Designing a minibinder against ribosome-binding factor A

Our target is ribosome-binding factor A from an unclassified member of Candidatus Omnitrophota: MGGTRPERVANEMREYISAIIREDLKDPRIGFVTITRIEVTPDIRNAKVFFSVLGNKEEKAQTTEGLNSATGFIRKMLGVKMRIKFIPELMFKLDESAEYSLHLSQIFDKIKKEKEKDR

We start from a minibinder of 74 residues in three helices: SLEEKIEKFYDEFSELLAEEGESLSDRELYKLAWYFEEDFVKTYIPEEELTEFFRAAAQIMSYLLKEFMEERAQ

In the starting model, binder helices 2 and 3 lie over the target's loop residue Phe32 and its strand from Thr34 to Arg37, beside a target helix bearing Arg14, Glu15 and Arg22. Binder helices 1 and 3 meet the target's C-terminal helix, which offers hydrophobic Leu104, Ile107, Phe108 and Ile111 among several lysines.

All structures and effects here come from comparing computed models, and none is measured. Each variant is compared with the parent, the best design up to that point. Swaps are always in the binder, and target residues are identified as such.

1. We begin with Glu7His, in helix 1. The glutamate rests against target Ile111, near the like charge of target Glu114. The swap is predicted to be neutral. Histidine keeps the packing and hydrogen bonds to that glutamate, but relieving the apparent repulsion brings no clear gain, so we keep the parent.

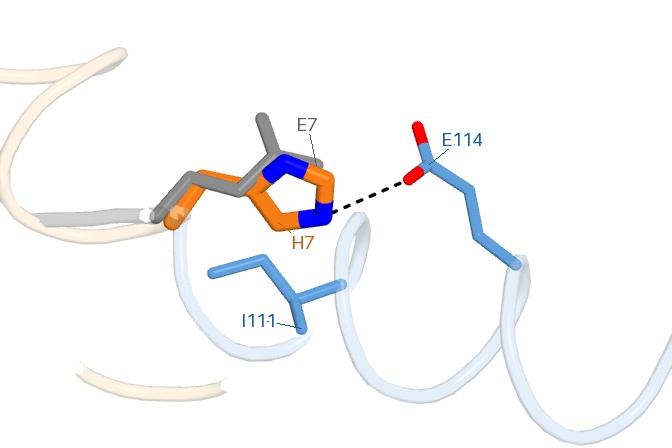
Glu7His beside target Ile111 and Glu114, with the old side chain gray, the new one orange and target residues blue. Dashes in these pictures mark polar contacts in a single prediction; some don't hold up in repeat predictions, and the text doesn't count them.

2. Next comes Arg55Tyr+Glu71Gln. Arg55 touches target Thr36 and Ala98 and forms a salt bridge with target Asp95, close to target Arg37; Glu71 only grazes target Arg119. Predicted stability is essentially unchanged, and the parent stays. Tyr55 hydrogen bonds to target Arg37 and Asp95, perhaps offsetting the lost salt bridge, while Gln71 has no lasting partner.

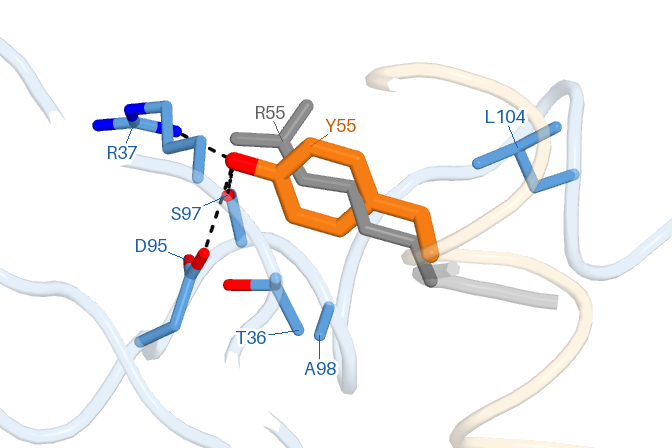
Arg55Tyr with target Thr36, Arg37, Asp95 and Ser97.

3. In Ile6Val+Glu47Gln, we replace an isoleucine lying against target Ile107 and a glutamate hydrogen bonded to target Asn11. The pair is predicted to be neutral and is set aside. Valine still reaches its partner, while glutamine loses the hydrogen bond, suggesting that this bond contributes little.

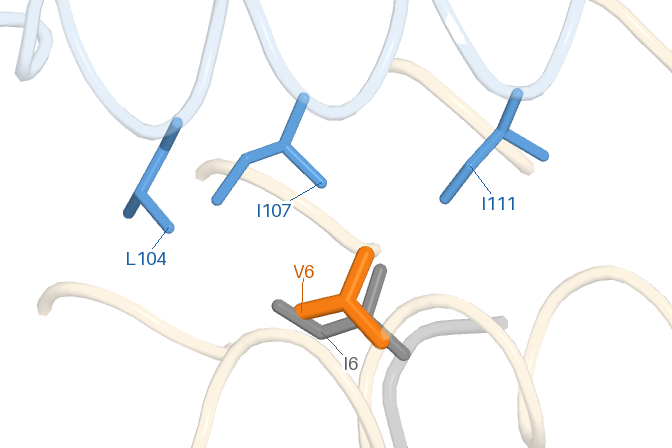
Ile6Val near target Leu104, Ile107 and Ile111.

4. Glu3Ile changes a residue that touches target Ile107 and pairs with target Lys110. The complex is predicted to be about as stable as before, so the parent stands. Isoleucine lies against target His103 and Ile107, plausibly trading a salt bridge for packing of similar worth.

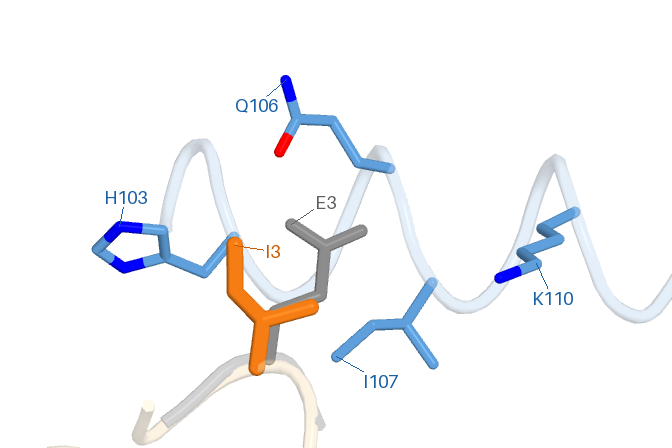
Glu3Ile among target His103, Ile107 and Lys110.

5. Now consider Glu20Arg+Trp34Asp+Gln59Glu. Glu20 has no regular partner. Trp34 lies against target Arg22 and Phe32 and hydrogen bonds to the backbone of target Val33, while Gln59 bonds to that of target Ala98. The combination is predicted to destabilize the complex and is dropped. No reliable arrangement emerges. Putting a charge beside the target's phenylalanine may be costly, but we cannot separate the swaps.

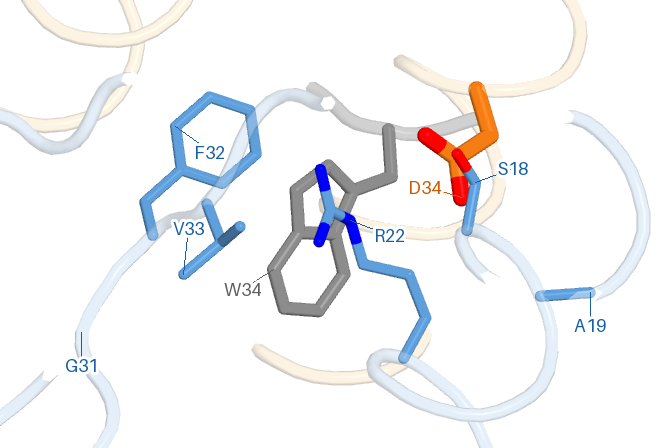
Trp34Asp with target Arg22, Phe32 and Val33.

6. Glu52Tyr+Gln59Trp puts aromatic rings where Glu52 touches target Leu104 and Gln59 bonds to the target backbone. This is predicted to be neutral, and we keep neither swap. Tyr52 meets target His103 and Leu104. Trp59 reaches target Phe108 as binder Tyr10 and Tyr63 lose it, so packing may simply be redistributed.

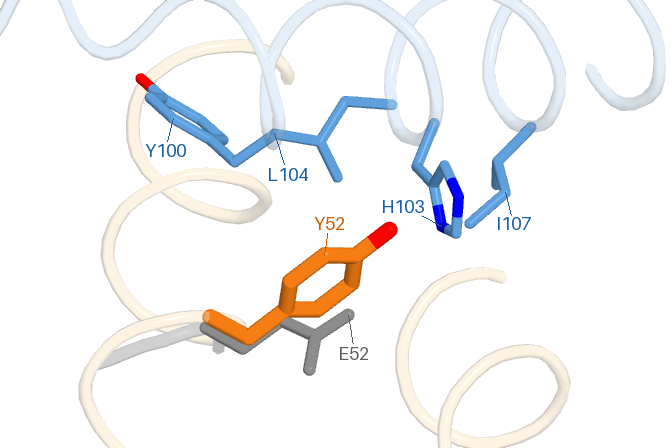
Glu52Tyr beside target Tyr100, His103 and Leu104.

7. We turn to Phe54Leu+Gln59Ile+Met61Leu, all in helix 3. Phe54 contacts target Arg14 and Thr36, Gln59 has its backbone hydrogen bond, and Met61 contacts target Phe32. The predicted effect is neutral, leaving the parent in place. The leucines keep the same partners, and Ile59 settles against target Leu104 and Phe108, which may compensate for the missing bond.

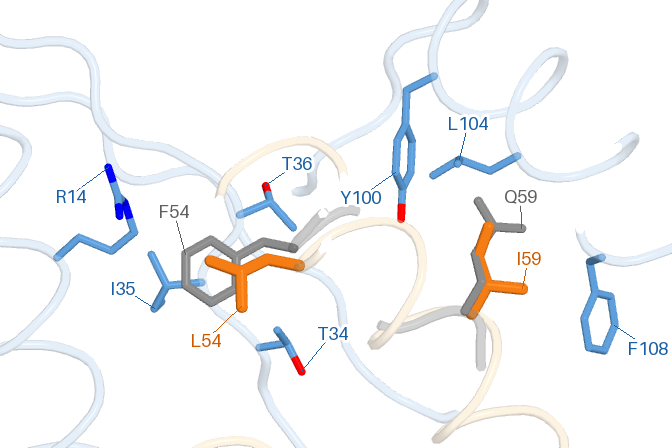
Phe54Leu and Gln59Ile with target Arg14, Thr36, Leu104 and Phe108.

8. Take Tyr35Ala+Glu47Leu+Arg55Glu. Tyr35 brushes target Arg22, Glu47 bonds to target Asn11, and Arg55 pairs with target Asp95. Together they are predicted to be neutral and are not retained. Ala35 remains peripheral, Leu47 touches target Asn11, and Glu55 reaches target Leu104 while facing the like charge of target Asp95. The contacts do not explain why this reversal is tolerated.

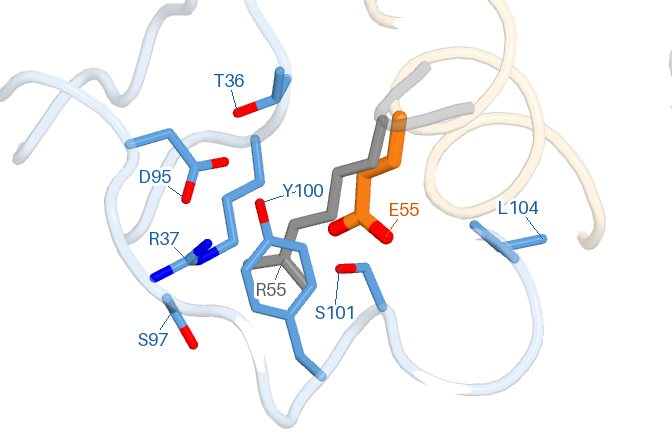
Arg55Glu near target Arg37, Asp95 and Leu104.

9. Glu37Asp shortens a helix 2 side chain that makes only glancing contact with target Thr34. It is predicted to destabilize the complex severely, and we discard it. The binder can no longer be placed with confidence. Since the charge is unchanged, reach may matter, or aspartate's weaker tendency to form helices; the parent's contacts give little warning.

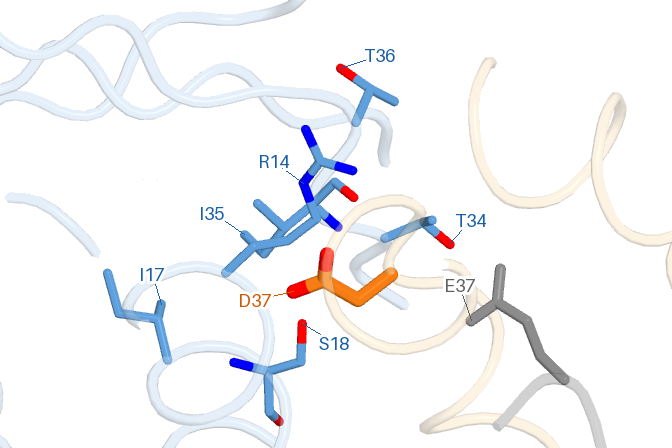
Glu37Asp laid onto the parent's pose, with target Arg14, Ser18 and Thr34.

10. With Tyr30His+Glu37Gln+Phe54Glu, we alter Tyr30 against target Phe32, Glu37 near target Thr34, and Phe54 against target Arg14 and Thr36. The variant is predicted to be strongly deleterious and is dropped. There is no trustworthy model of its contacts. Lost hydrophobic packing or the lost charge at position 37 could each contribute.

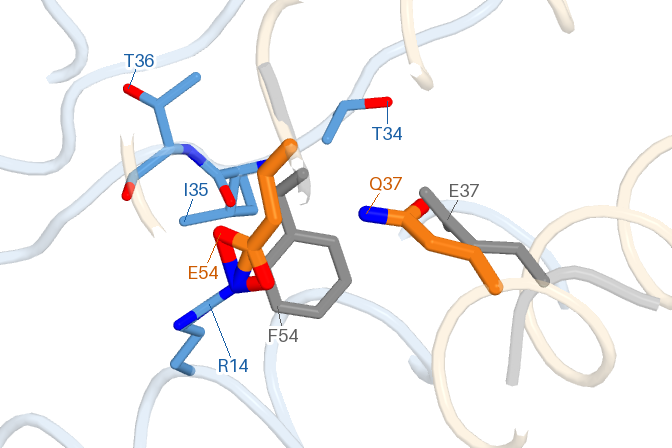
Phe54Glu and Glu37Gln with target Arg14, Thr34, Ile35 and Thr36.

11. Next is Ala33Met+Glu47Thr+Met69Trp. Ala33 touches target Phe32, Glu47 bonds to target Asn11, and Met69 skims target Leu54. Predicted stability hardly moves, so the parent remains. Met33 keeps target Phe32, but binder Leu65 loses it and binder Trp34 loses its backbone bond. Thr47 and Trp69 scarcely reach the target, so the added bulk seems to buy little.

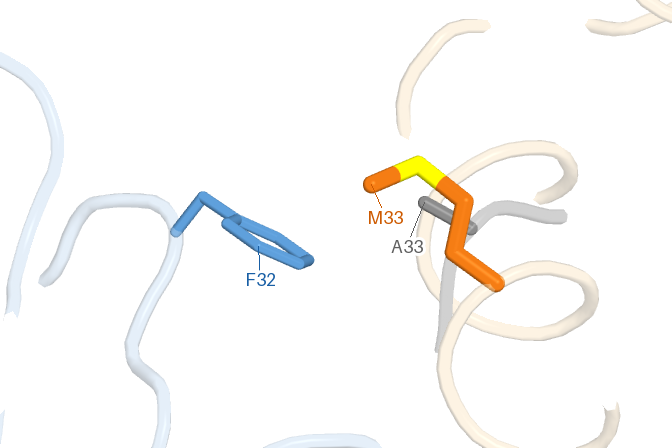
Ala33Met beside target Phe32.

12. Trp34Ser replaces the ring that contacts target Arg22 and Phe32 and bonds to the backbone of target Val33. It is predicted to stabilize the complex, and this variant becomes the parent. Serine gives up target Phe32 and Val33 but touches and hydrogen bonds to target Arg22. A small polar group may suit that arginine better and let the helix settle.

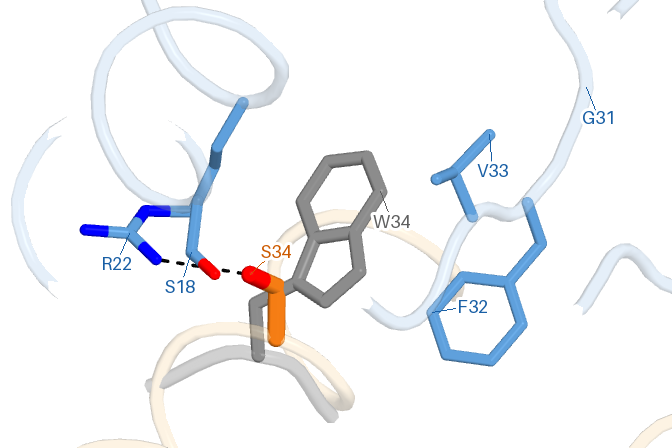
Trp34Ser with target Arg22, Phe32 and Val33.

13. On this parent we try Glu47Trp+Thr51Lys+Met61Val. The old residues contact target Asn11, Arg37 and Phe32, respectively. The set is predicted to be highly deleterious and is rejected. Its placement is uncertain. Lysine might repel the target's arginine, or valine might fall short of the phenylalanine, but neither idea is tested alone.

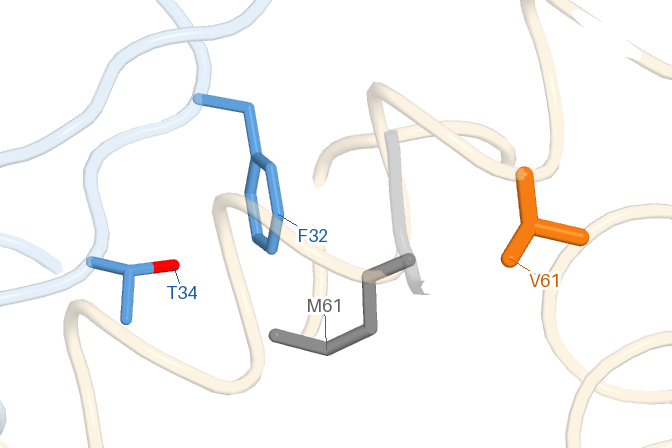
Met61Val laid onto the parent's pose, with target Phe32 and Thr34.

14. Glu38Lys reverses a charge that pairs with target Arg22 and sits near target Glu15. The swap is predicted to be deleterious, so glutamate stays. Lysine finds no steady partner, and binder Tyr35 loses target Arg22 and Glu23. Binder Glu37 takes over the salt bridge, apparently without making up for these losses.

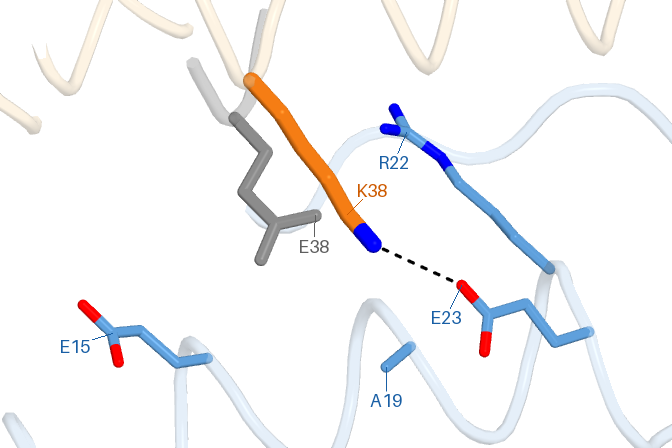
Glu38Lys near target Glu15, Arg22 and Glu23.

15. Phe54Leu+Met61Leu revisits the phenylalanine against target Arg14 and Thr36 and the methionine against target Phe32. The pair is predicted to be beneficial, and both are carried forward. The leucines retain those partners, while binder Glu38 shifts its salt bridge from target Arg22 to target Arg14, suggesting a subtly different fit. Context seems to matter: in variant 7, with binder Trp34 and Ile59 present, these swaps bring no net gain.

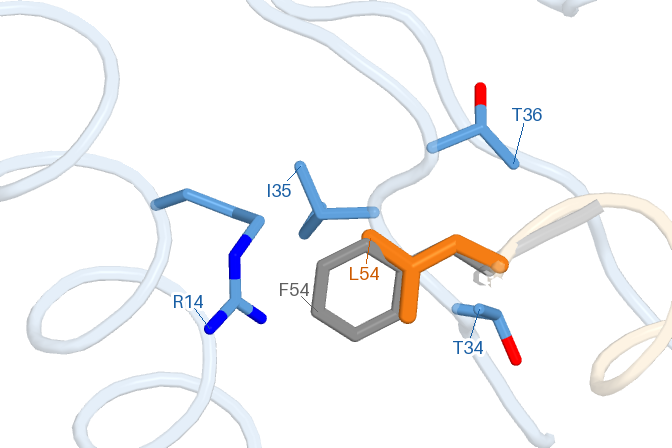
Phe54Leu with target Arg14, Thr34 and Thr36.

16. Glu38Ile replaces the glutamate now paired with target Arg14 and still near target Glu15. It is predicted to destabilize the complex greatly, and we keep the parent. No dependable bound structure results. Taken with the lysine variant, this suggests that attraction to the target's arginines outweighs repulsion from its glutamate.

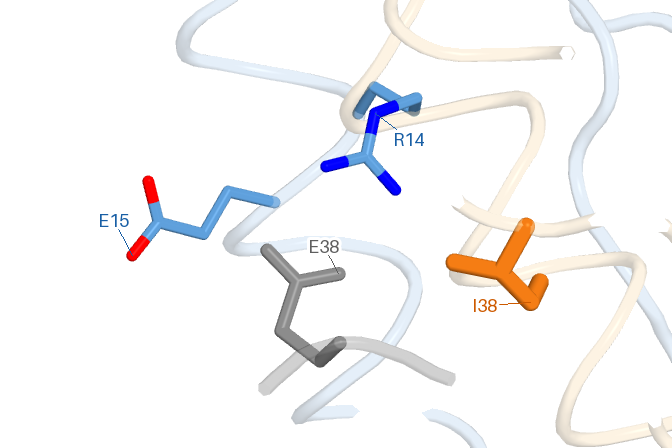
Glu38Ile laid onto the parent's pose, with target Arg14 and Glu15.

17. Ile60Val trims a side chain resting on target Phe108. It is predicted to be beneficial and joins the parent. Valine keeps that contact, and binder Gln59 now reaches the same ring. Binder Tyr30 gains target Leu54, and binder Thr51 bonds to the backbone of target Thr36. The smaller residue may let the surfaces seat more closely.

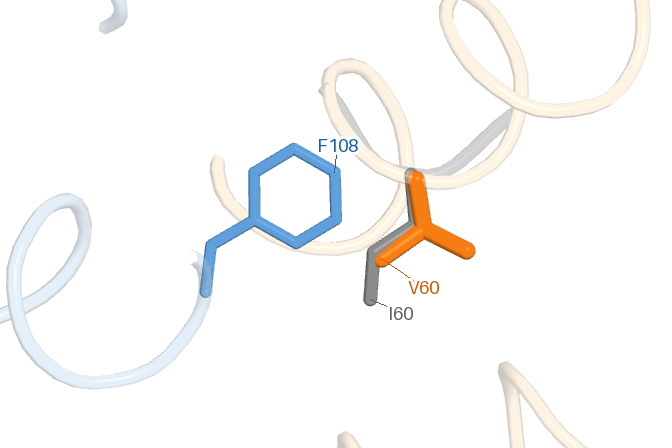
Ile60Val beside target Phe108.

18. Consider Tyr35Arg+Ala58Asn+Gln59Ile. Tyr35 leans on target Arg22 and bonds to target Glu23, Ala58 touches target Thr34, and Gln59 touches target Phe108. The combination is predicted to stabilize the complex, and we adopt it. Arg35 forms a salt bridge with target Glu23, despite nearby target Arg22. Asn58 hydrogen bonds to target Thr34 and the backbone of target Phe32 and Ser52, while Ile59 stays against target Phe108. The new polar contacts plausibly help, though no swap can be credited individually.

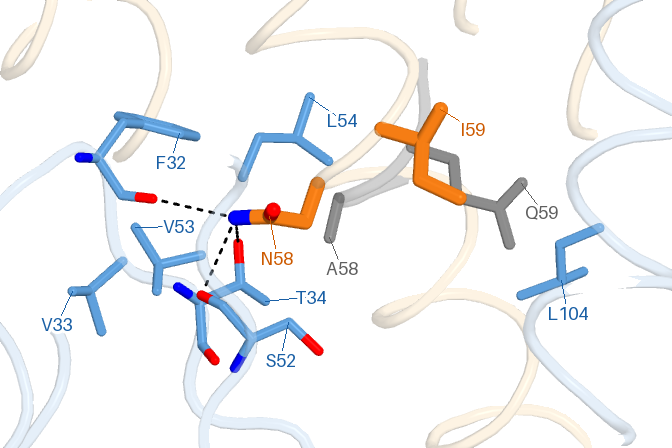
Ala58Asn and Gln59Ile with target Phe32, Thr34, Ser52 and Leu104.

The best design is therefore variant 18, carrying Trp34Ser+Tyr35Arg+Phe54Leu+Ala58Asn+Gln59Ile+Ile60Val+Met61Leu. Its interface is confidently modelled, and its complex is predicted to be far more stable than the starting one.

Its sequence is: SLEEKIEKFYDEFSELLAEEGESLSDRELYKLASRFEEDFVKTYIPEEELTEFLRAANIVLSYLLKEFMEERAQ

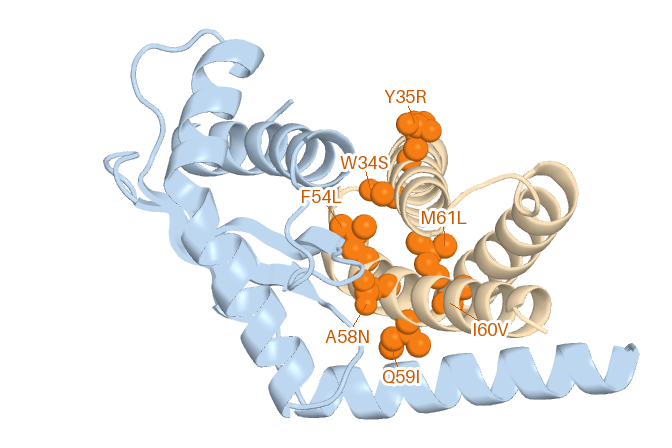
The final complex, with the target pale blue, the binder pale orange and side chains that differ from the start as orange spheres.

So what does this target want? The predictions favor hydrophobic cover in two places. Binder Tyr30, Ala33, Leu61 and Leu65 surround target Phe32, while binder Ile6, Tyr10, Ile59, Val60 and Tyr63 cover target Ile107, Phe108 and Ile111. Moderate size appears sufficient, with leucines favored together at 54 and 61 and valine at 60; variants adding aromatic bulk at 52, 59 or 69 show no predicted gain.

Around the target's Arg14, Arg22 and Thr34, the models favor polar partners: a small hydrogen-bonding serine at binder position 34 and glutamates at 37 and 38. They also favor Arg35 facing target Glu23 and Asn58 reaching the target backbone, tested only together with Ile59. Binder positions 3, 7, 47 and 55 appear more permissive.

The predictions argue most directly against shortening binder Glu37 to aspartate and against making position 38 positive or hydrophobic. With less certainty, because those swaps come in groups, they discourage acidic residues at 34 or 54, lysine at 51 and valine at 61.